# Designing a minibinder against a Pseudomonas DUF6916 protein

The target, a DUF6916 domain-containing protein from Pseudomonas (possibly just one domain of it): MTIESLLPLVGSCFVSQTSHGSMPLYLYSVEALDRRGLPEHFAAPLSLIFSGSTQQMMSQDNYLLEHAEIGSLKLFLVPVVAPGTAPRDSAHYYQALLS

The starting binder, 84 residues long: MSEEEWKRKVRRAFEIAEEMEENPEKYPEVDFDKLFKKLLFYGFNGDRGLYTEENRREAEAFLRIMEEDLSDEEIREIFREYLS

Folding the sequences together gives this model.
Amino acid sequence: MTIESLLPLVGSCFVSQTSHGSMPLYLYSVEALDRRGLPEHFAAPLSLIFSGSTQQMMSQDNYLLEHAEIGSLKLFLVPVVAPGTAPRDSAHYYQALLS
Amino acid sequence: MSEEEWKRKVRRAFEIAEEMEENPEKYPEVDFDKLFKKLLFYGFNGDRGLYTEENRREAEAFLRIMEEDLSDEEIREIFREYLS
């Protein structure tokens, strides 16, 4: 997946399938990162930040996400602190790094 | 620490993990898929304070790899105990 294909999807819904039911996540941002020491056979990483309900917390794990435009994705999601631009206490945030 | 030192330590951590994965029978308790994903996450965010209380133990273990002069075996033990 490329940053060009993901940027138009910012704000759209990815539904996470969990053992506790389906949970909507919204793509908050997409960013290409510097390699920061990653060995050469890895691609430069993409950072995807998702926002989710404050009523539920997703633990760090692999999740299957479904999206109307791009279908199914398996992503390792890590709970992260809210981005500095986010309203206080508005959502829980998760990051996936694609490399 | 400097960005150059951070980059060197990240590369070392990945290289050690890759060497371990070449002999996975020696490390049956290690989930290498998750190990590499955690190394990726902390390698890009560990000095930036992006982690939550849920991943504090892992973040602290990763920072030991970056900030202390650990041997390869000490790093492998951190992978086995804290990042698997």
């Amino acid at each position: 997946m490329t940053i060009e294909s993901l940027l138009p999807l910012v704000g759209s819904c990815f539904v996470s399938q969990t053992s506790h039911g389906s949970m909507p996540l919204y793509l908050y941002s997409v960013e290409a990162l510097d390699r920061r020491g990653l060995p050469e056979h890895f691609a430069a990483p993409l950072s995807l930040i998702f926002s989710g309900s404050t009523q539920q917390m997703m633990s760090q794990d692999n999740y299957l996400l479904e999206h109307a435009e791009i279908g199914s994705l398996k992503l390792f999601l890590v709970p992260v602190v809210a981005p500095g631009t986010a309203p206080r206490d508005s959502a829980h945030y998760y990051q996936a790094l694609l490399s | 620490m400097s960005e150059e030192e951070w980059k060197r330590k990240v590369r070392r951590a990945f290289e050690i993990a890759e060497e371990m994965e070449e002999n996975p029978e020696k490390y049956p308790e290690v989930d290498f898929d998750k190990l590499f994903k955690k190394l990726l996450f902390y390698g890009f965010n560990g000095d930036r304070g992006l982690y939550t209380e849920e991943n504090r133990r892992e973040a602290e273990a990763f920072l030991r790899i970056m900030e202390e002069d650990l041997s390869d075996e000490e790093i492998r033990e951190i992978f086995r105990e804290y990042l698997s």

The site combines target strands, carrying F76, V78, Q95 and L97, with loops that include the stretch from L33 to F42. Binder helix 1 lies along that stretch, helix 2 spans loop and strands, and helix 3 reaches target Q60 and P79.

All structures and outcomes here come from a model, and none has been checked by experiment. Each round mutates the binder and compares the result with the incumbent, the best design so far.

## Round 1

Q: Binder L40, in helix 2, rests against target L38, L97 and S99. What does L40W do?

A: The predicted effect is negative, so the starting design stays. Tryptophan reaches target F42 but leaves L97, and binder D47 loses its salt bridge to target R36. The large ring probably fits this hydrophobic patch less well.

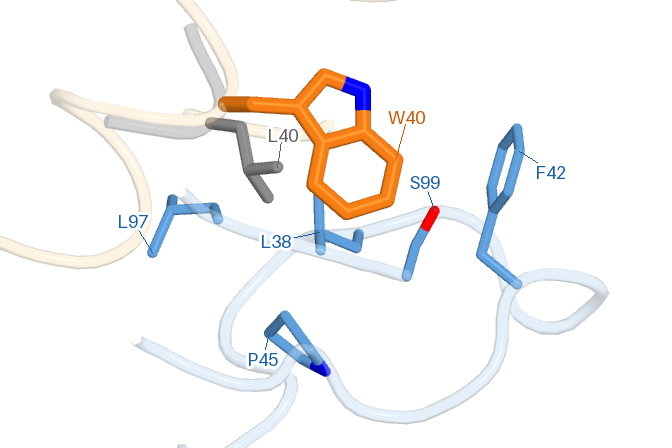
L40W near target L38, F42, L97 and S99, with the old side chain gray, the new one orange and target residues blue. Here and below, any dashes link polar atoms that lie close in one sampled model; the text counts only contacts that most of the models share.

## Round 2

Q: Binder loop residue L50 makes a backbone hydrogen bond with target V81, and N55 in helix 3 bonds to target P79's backbone. How do L50Q and N55Q fare?

A: The pair gives a better predicted binder and becomes the incumbent. Q50 now leans on V81, Q55 keeps the P79 bond, and binder D33 gains a salt bridge to target K74. Glutamine's reach may suit this edge, but neither mutation can be credited alone.

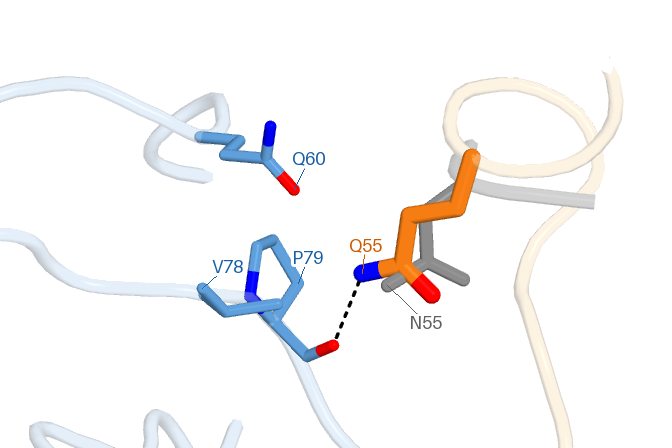
N55Q with target Q60, V78 and P79.

## Round 3

Q: In helix 1, binder E18 hydrogen-bonds to target H41 and touches F42. In helix 2, F44 meets target L33, R36 and L97 and bonds to R36 through backbone. What follows from E18D with F44K?

A: By the model, this design is far less likely to bind, and it cannot be placed reliably on the target. A charged lysine among leucines and beside arginine is a plausible cause, though the shorter aspartate may contribute.

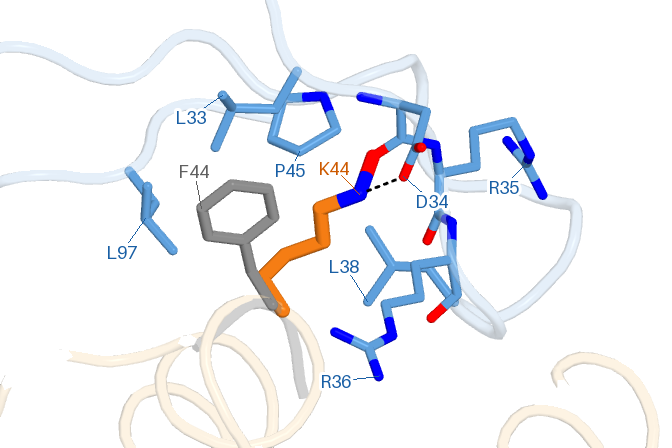
F44K with target L33, R36 and L97.

## Round 4

Q: Binder L40 and F44 share target L97 as a neighbor. What happens with L40F and F44Y?

A: The result is a much poorer predicted binder. Both rings keep the old contacts, with F40 adding target F42 and Y44 adding P45, while binder E18 loses target H41 and F42. Crowding is possible, but the contacts hardly explain so large a drop.

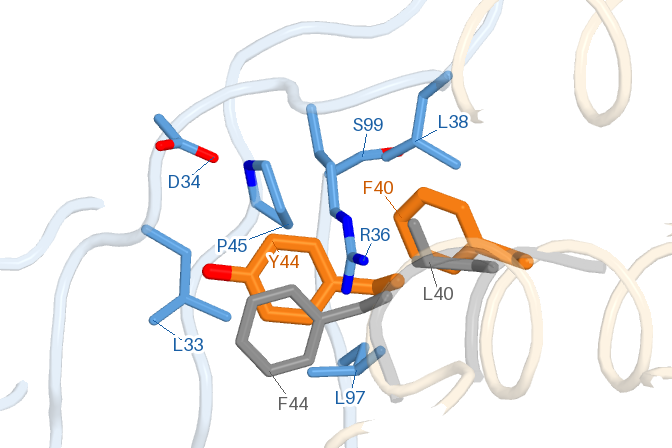
F44Y and L40F with target L33, R36, L38, P45 and L97.

## Round 5

Q: Binder F14, in helix 1, covers target L38, P39 and F42, and L40 also contacts L38. What is the effect of F14V with L40S?

A: They are predicted to destabilize the complex greatly. V14 loses L38, and S40 only grazes target L38, F42 and L97. Shrinking both side chains probably leaves this greasy surface poorly covered.

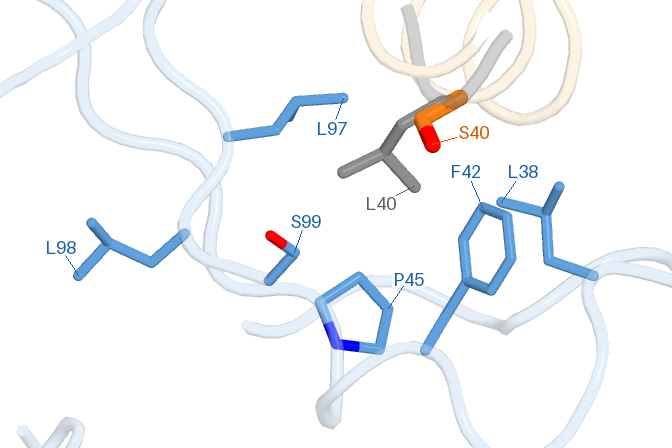
L40S with target L38, F42, L97 and S99.

## Round 6

Q: Binder F44 sits against target L33, R36 and L97, and neighboring N45 hydrogen-bonds to target Q95. How do F44I and N45S compare?

A: The predicted effect is positive, and both are carried forward. I44 keeps L33 and R36, including the backbone bond, and trades L97 for target P45. S45 retains the Q95 bond and picks up L97. The smaller pair may let helix 2 settle more comfortably.

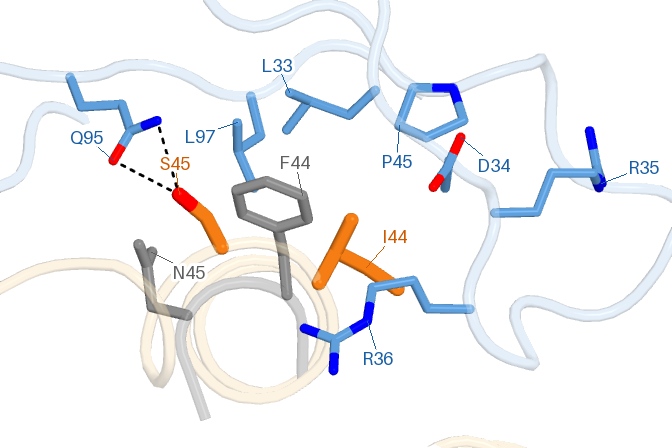
F44I and N45S with target L33, R36, P45, Q95 and L97.

## Round 7

Q: In helix 2, binder K38 lies against target F76, while I44 meets target L33, R36 and P45. What do K38I and I44K do?

A: Binding becomes much less likely, by the model. I38 still touches F76, but K44, now against L33 and L97, loses P45, R36 and the backbone bond. As in round 3, positive charge here is the suspect, though again it is not isolated.

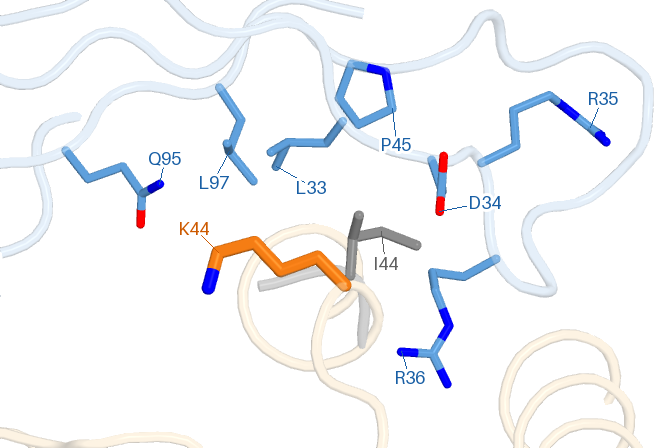
I44K with target L33, R36, P45 and L97.

## Round 8

Q: Binder E18 hydrogen-bonds to target H41, and L40 contacts target L38, L97 and S99. What comes of E18Y with L40Y?

A: This is a far poorer predicted binder. Y18 merely brushes target P39 and H41, while Y40 exchanges S99 for F42. Either the lost hydrogen bond or another bulky ring at 40 could be responsible.

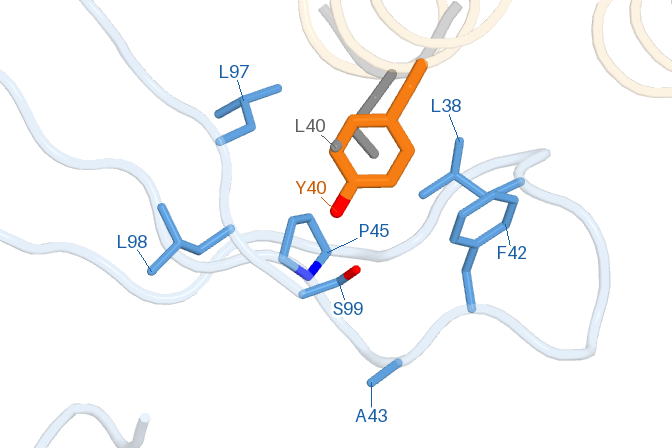
L40Y with target L38, F42, L97 and S99.

## Round 9

Q: Binder K7, in helix 1, lies against target R36 and G37. What does K7E change?

A: It is predicted to stabilize the complex and joins the incumbent. E7 touches the same residues, and binder E18 regains target F42. No new salt bridge appears, but replacing a positive charge with a negative one beside R36 probably improves the electrostatics.

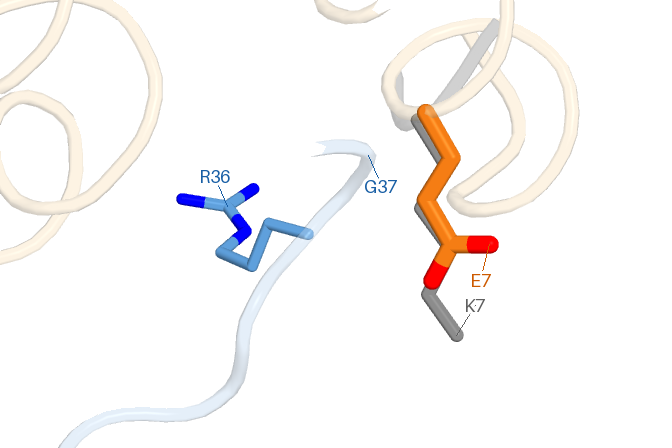
K7E with target R36 and G37.

## Round 10

Q: Binder W6, in helix 1, leans on target R36, and S45 contacts target Q95 and L97. How does W6D with S45H turn out?

A: The predicted effect is negative. D6 scarcely reaches R36, and binder E3 loses its salt bridge there. H45 keeps the Q95 bond but loses L97. An aromatic face may suit the arginine better than a short acid does, though histidine could share the blame.

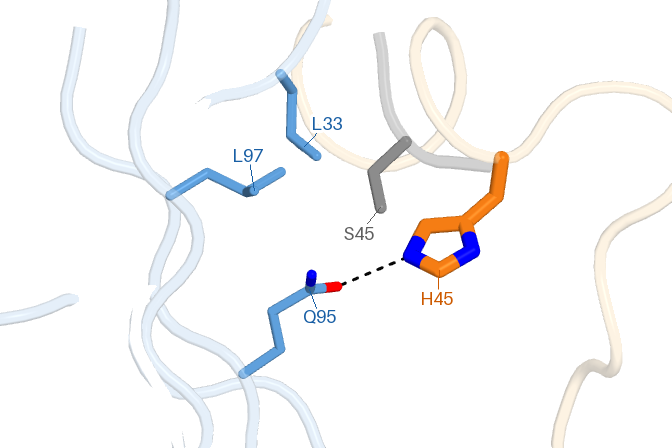
S45H with target L33, Q95 and L97.

## Round 11

Q: Binder R11, in helix 1, now only skims target G37 through E40. What about R11H?

A: Predicted binding is essentially unchanged, and the incumbent stays. H11 settles against target G37 and P39, while binder D47 loses its salt bridge to target R36 and binder R48 moves away from that like charge. The gains and losses may cancel.

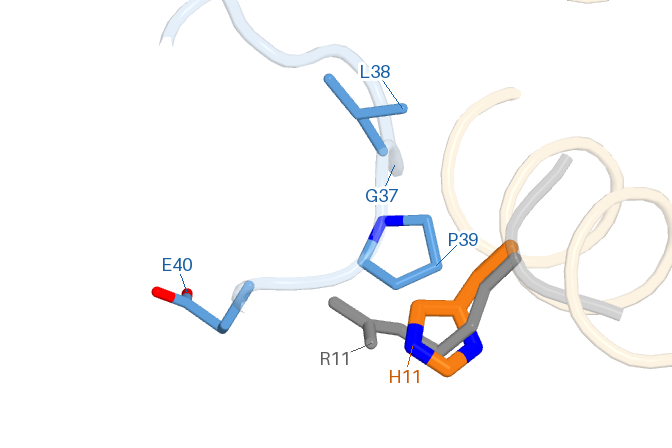
R11H with target G37, L38, P39 and E40.

## Round 12

Q: Binder E7 touches target R36 and G37, and L40 touches target L38, L97 and S99. What is the result of E7W with L40R?

A: The model makes binding far less likely and finds no dependable arrangement for the complex. Arginine probably pays heavily for entering a hydrophobic patch, and removing the acid beside R36 may add to the cost.

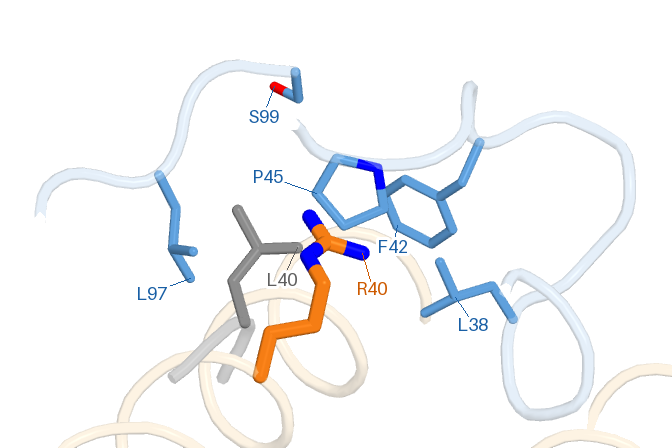
L40R with target L38, F42, L97 and S99.

## Round 13

Q: Binder E3, early in helix 1, forms a salt bridge with target R36, and R11 lightly touches the same loop. What do E3I and R11W do?

A: Together they are predicted to destabilize the complex severely. W11 rests on target P39, but I3 has no lasting contact and binder W6 also loses R36. A looser hold on this arginine is a likely cause.

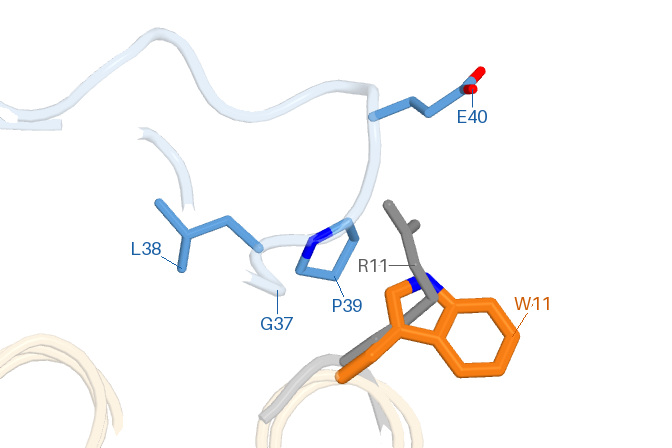
R11W with target G37, L38, P39 and E40.

## Round 14

Q: Binder E58, in helix 3, hydrogen-bonds to target Q60. How does E58I fare?

A: It yields a poorer predicted binder. Isoleucine cannot make that bond and hardly meets Q60. Binder Y42 bonds to Q60 instead, apparently without compensating, and binder K37 ends up near the like-charged target K74.

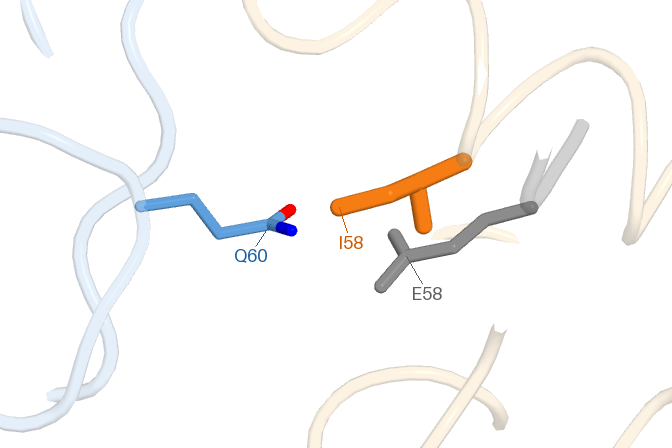
E58I with target Q60.

## Round 15

Q: Binder V10, in helix 1, sits against target G37, and E58 bonds to target Q60. What follows from V10L with E58R?

A: The predicted effect is negative. L10 loses G37 and only grazes target R35, R36 and L38, while R58 loses the Q60 bond. Leucine may be too long to nestle against glycine, but the change at 58 could suffice.

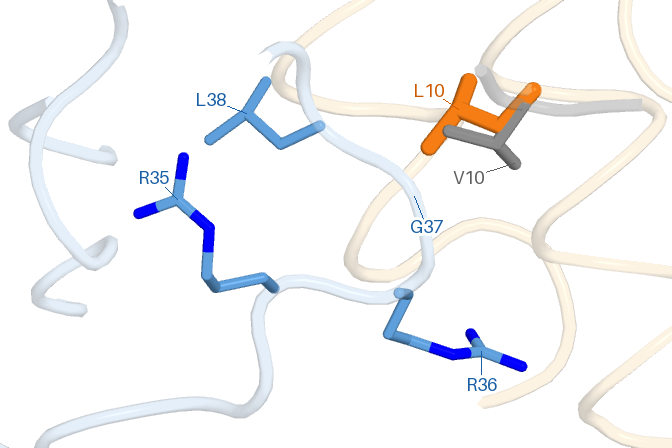
V10L with target R35, R36, G37 and L38.

## Round 16

Q: Binder E3 pairs with target R36. What does E3D do?

A: The design is much less likely to bind, by the model. D3 makes no persistent target contact, and binder S45 loses its bond to target Q95. The charge is unchanged, so aspartate is probably too short to reach R36.

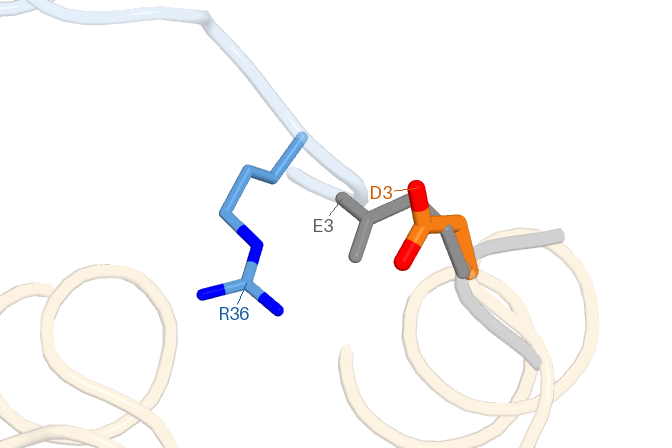
E3D with target R36.

## Round 17

Q: Binder I44 fits against target L33, R36 and P45. What is the effect of I44Y?

A: The predicted effect is strongly negative. Y44 adds target R35 and L38 and hydrogen-bonds to the R35 and R36 backbone, but loses P45. Binder V10 also leaves target G37, and S45 leaves L97. The larger, more polar ring may displace its neighbors, so new bonds need not mean better predicted binding.

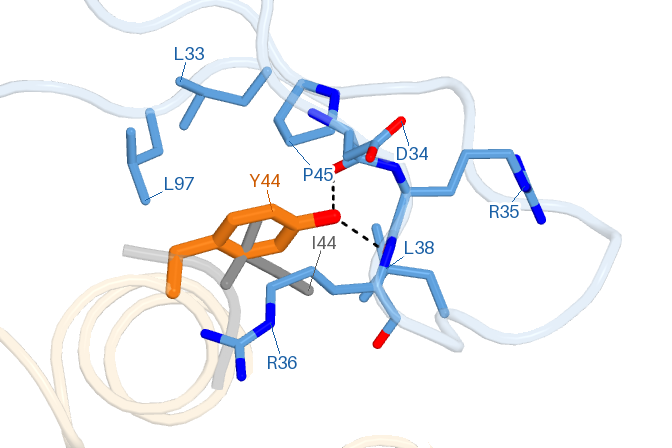
I44Y with target L33, R35, R36, L38 and P45.

## Round 18

Q: Binder E7 lies against target R36 and G37, and S45 meets target Q95 and L97. How do E7I and S45N perform?

A: They make a much poorer predicted binder. I7 keeps both contacts but has no charge to complement R36. N45 keeps Q95 and loses L97, and binder E18 parts from target H41 and F42. Both mutations remove features of earlier gains, and either may matter.

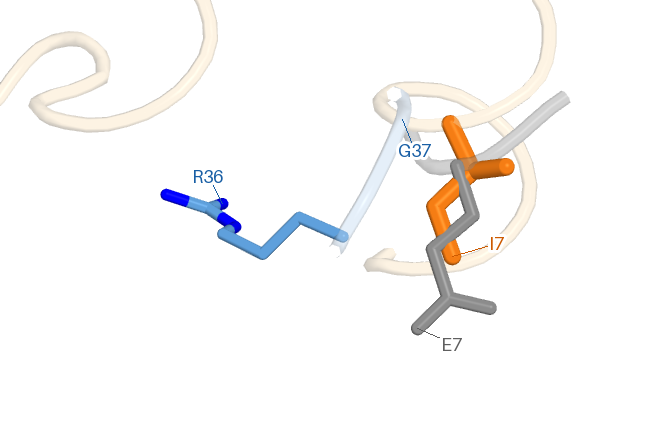
E7I with target R36 and G37.

## The overall best design

The round 9 design finishes as the incumbent: MSEEEWERKVRRAFEIAEEMEENPEKYPEVDFDKLFKKLLFYGISGDRGQYTEEQRREAEAFLRIMEEDLSDEEIREIFREYLS

It carries K7E, F44I, N45S, L50Q and N55Q. It is a far better predicted binder than the start, and the model is confident in its interface.

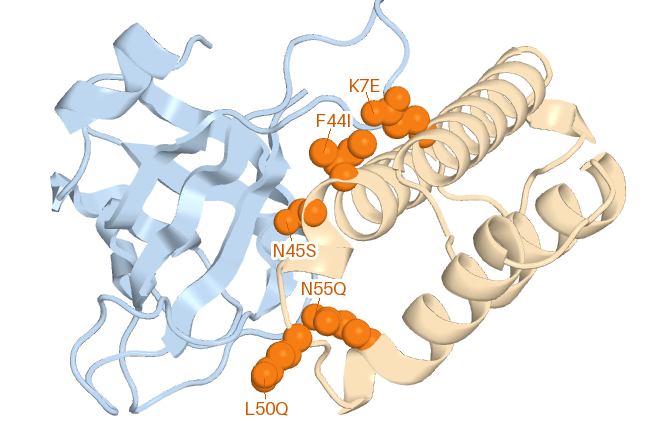
The final complex, with the target pale blue, the binder pale orange and side chains that differ from the start as orange spheres.

## What this target wants

Around target R36, the predictions favor glutamate at binder positions 3 and 7, with the longer acid's reach apparently needed at 3. Binder W6 and D47 also engage this arginine.

On the hydrophobic surface around target L33, L38, P45 and L97, they favor medium aliphatic side chains: leucine at binder 40 and isoleucine at 44, beside a small serine at 45 that bonds to target Q95. Binder F14 covers target L38, P39 and F42, and F41 covers V78 and L97, though neither is tested alone.

At the edges, the favored design keeps polar contacts from binder E18 to target H41, Q55 to the P79 backbone, and E58 to Q60. Position 11 accepts arginine or histidine.

The predictions argue against tryptophan at 40, tyrosine at 44, aspartate at 3 and isoleucine at 58. Positive charge at 40 or 44, and other rings or serine at 40, also look unfavorable, although that evidence comes only from paired mutations.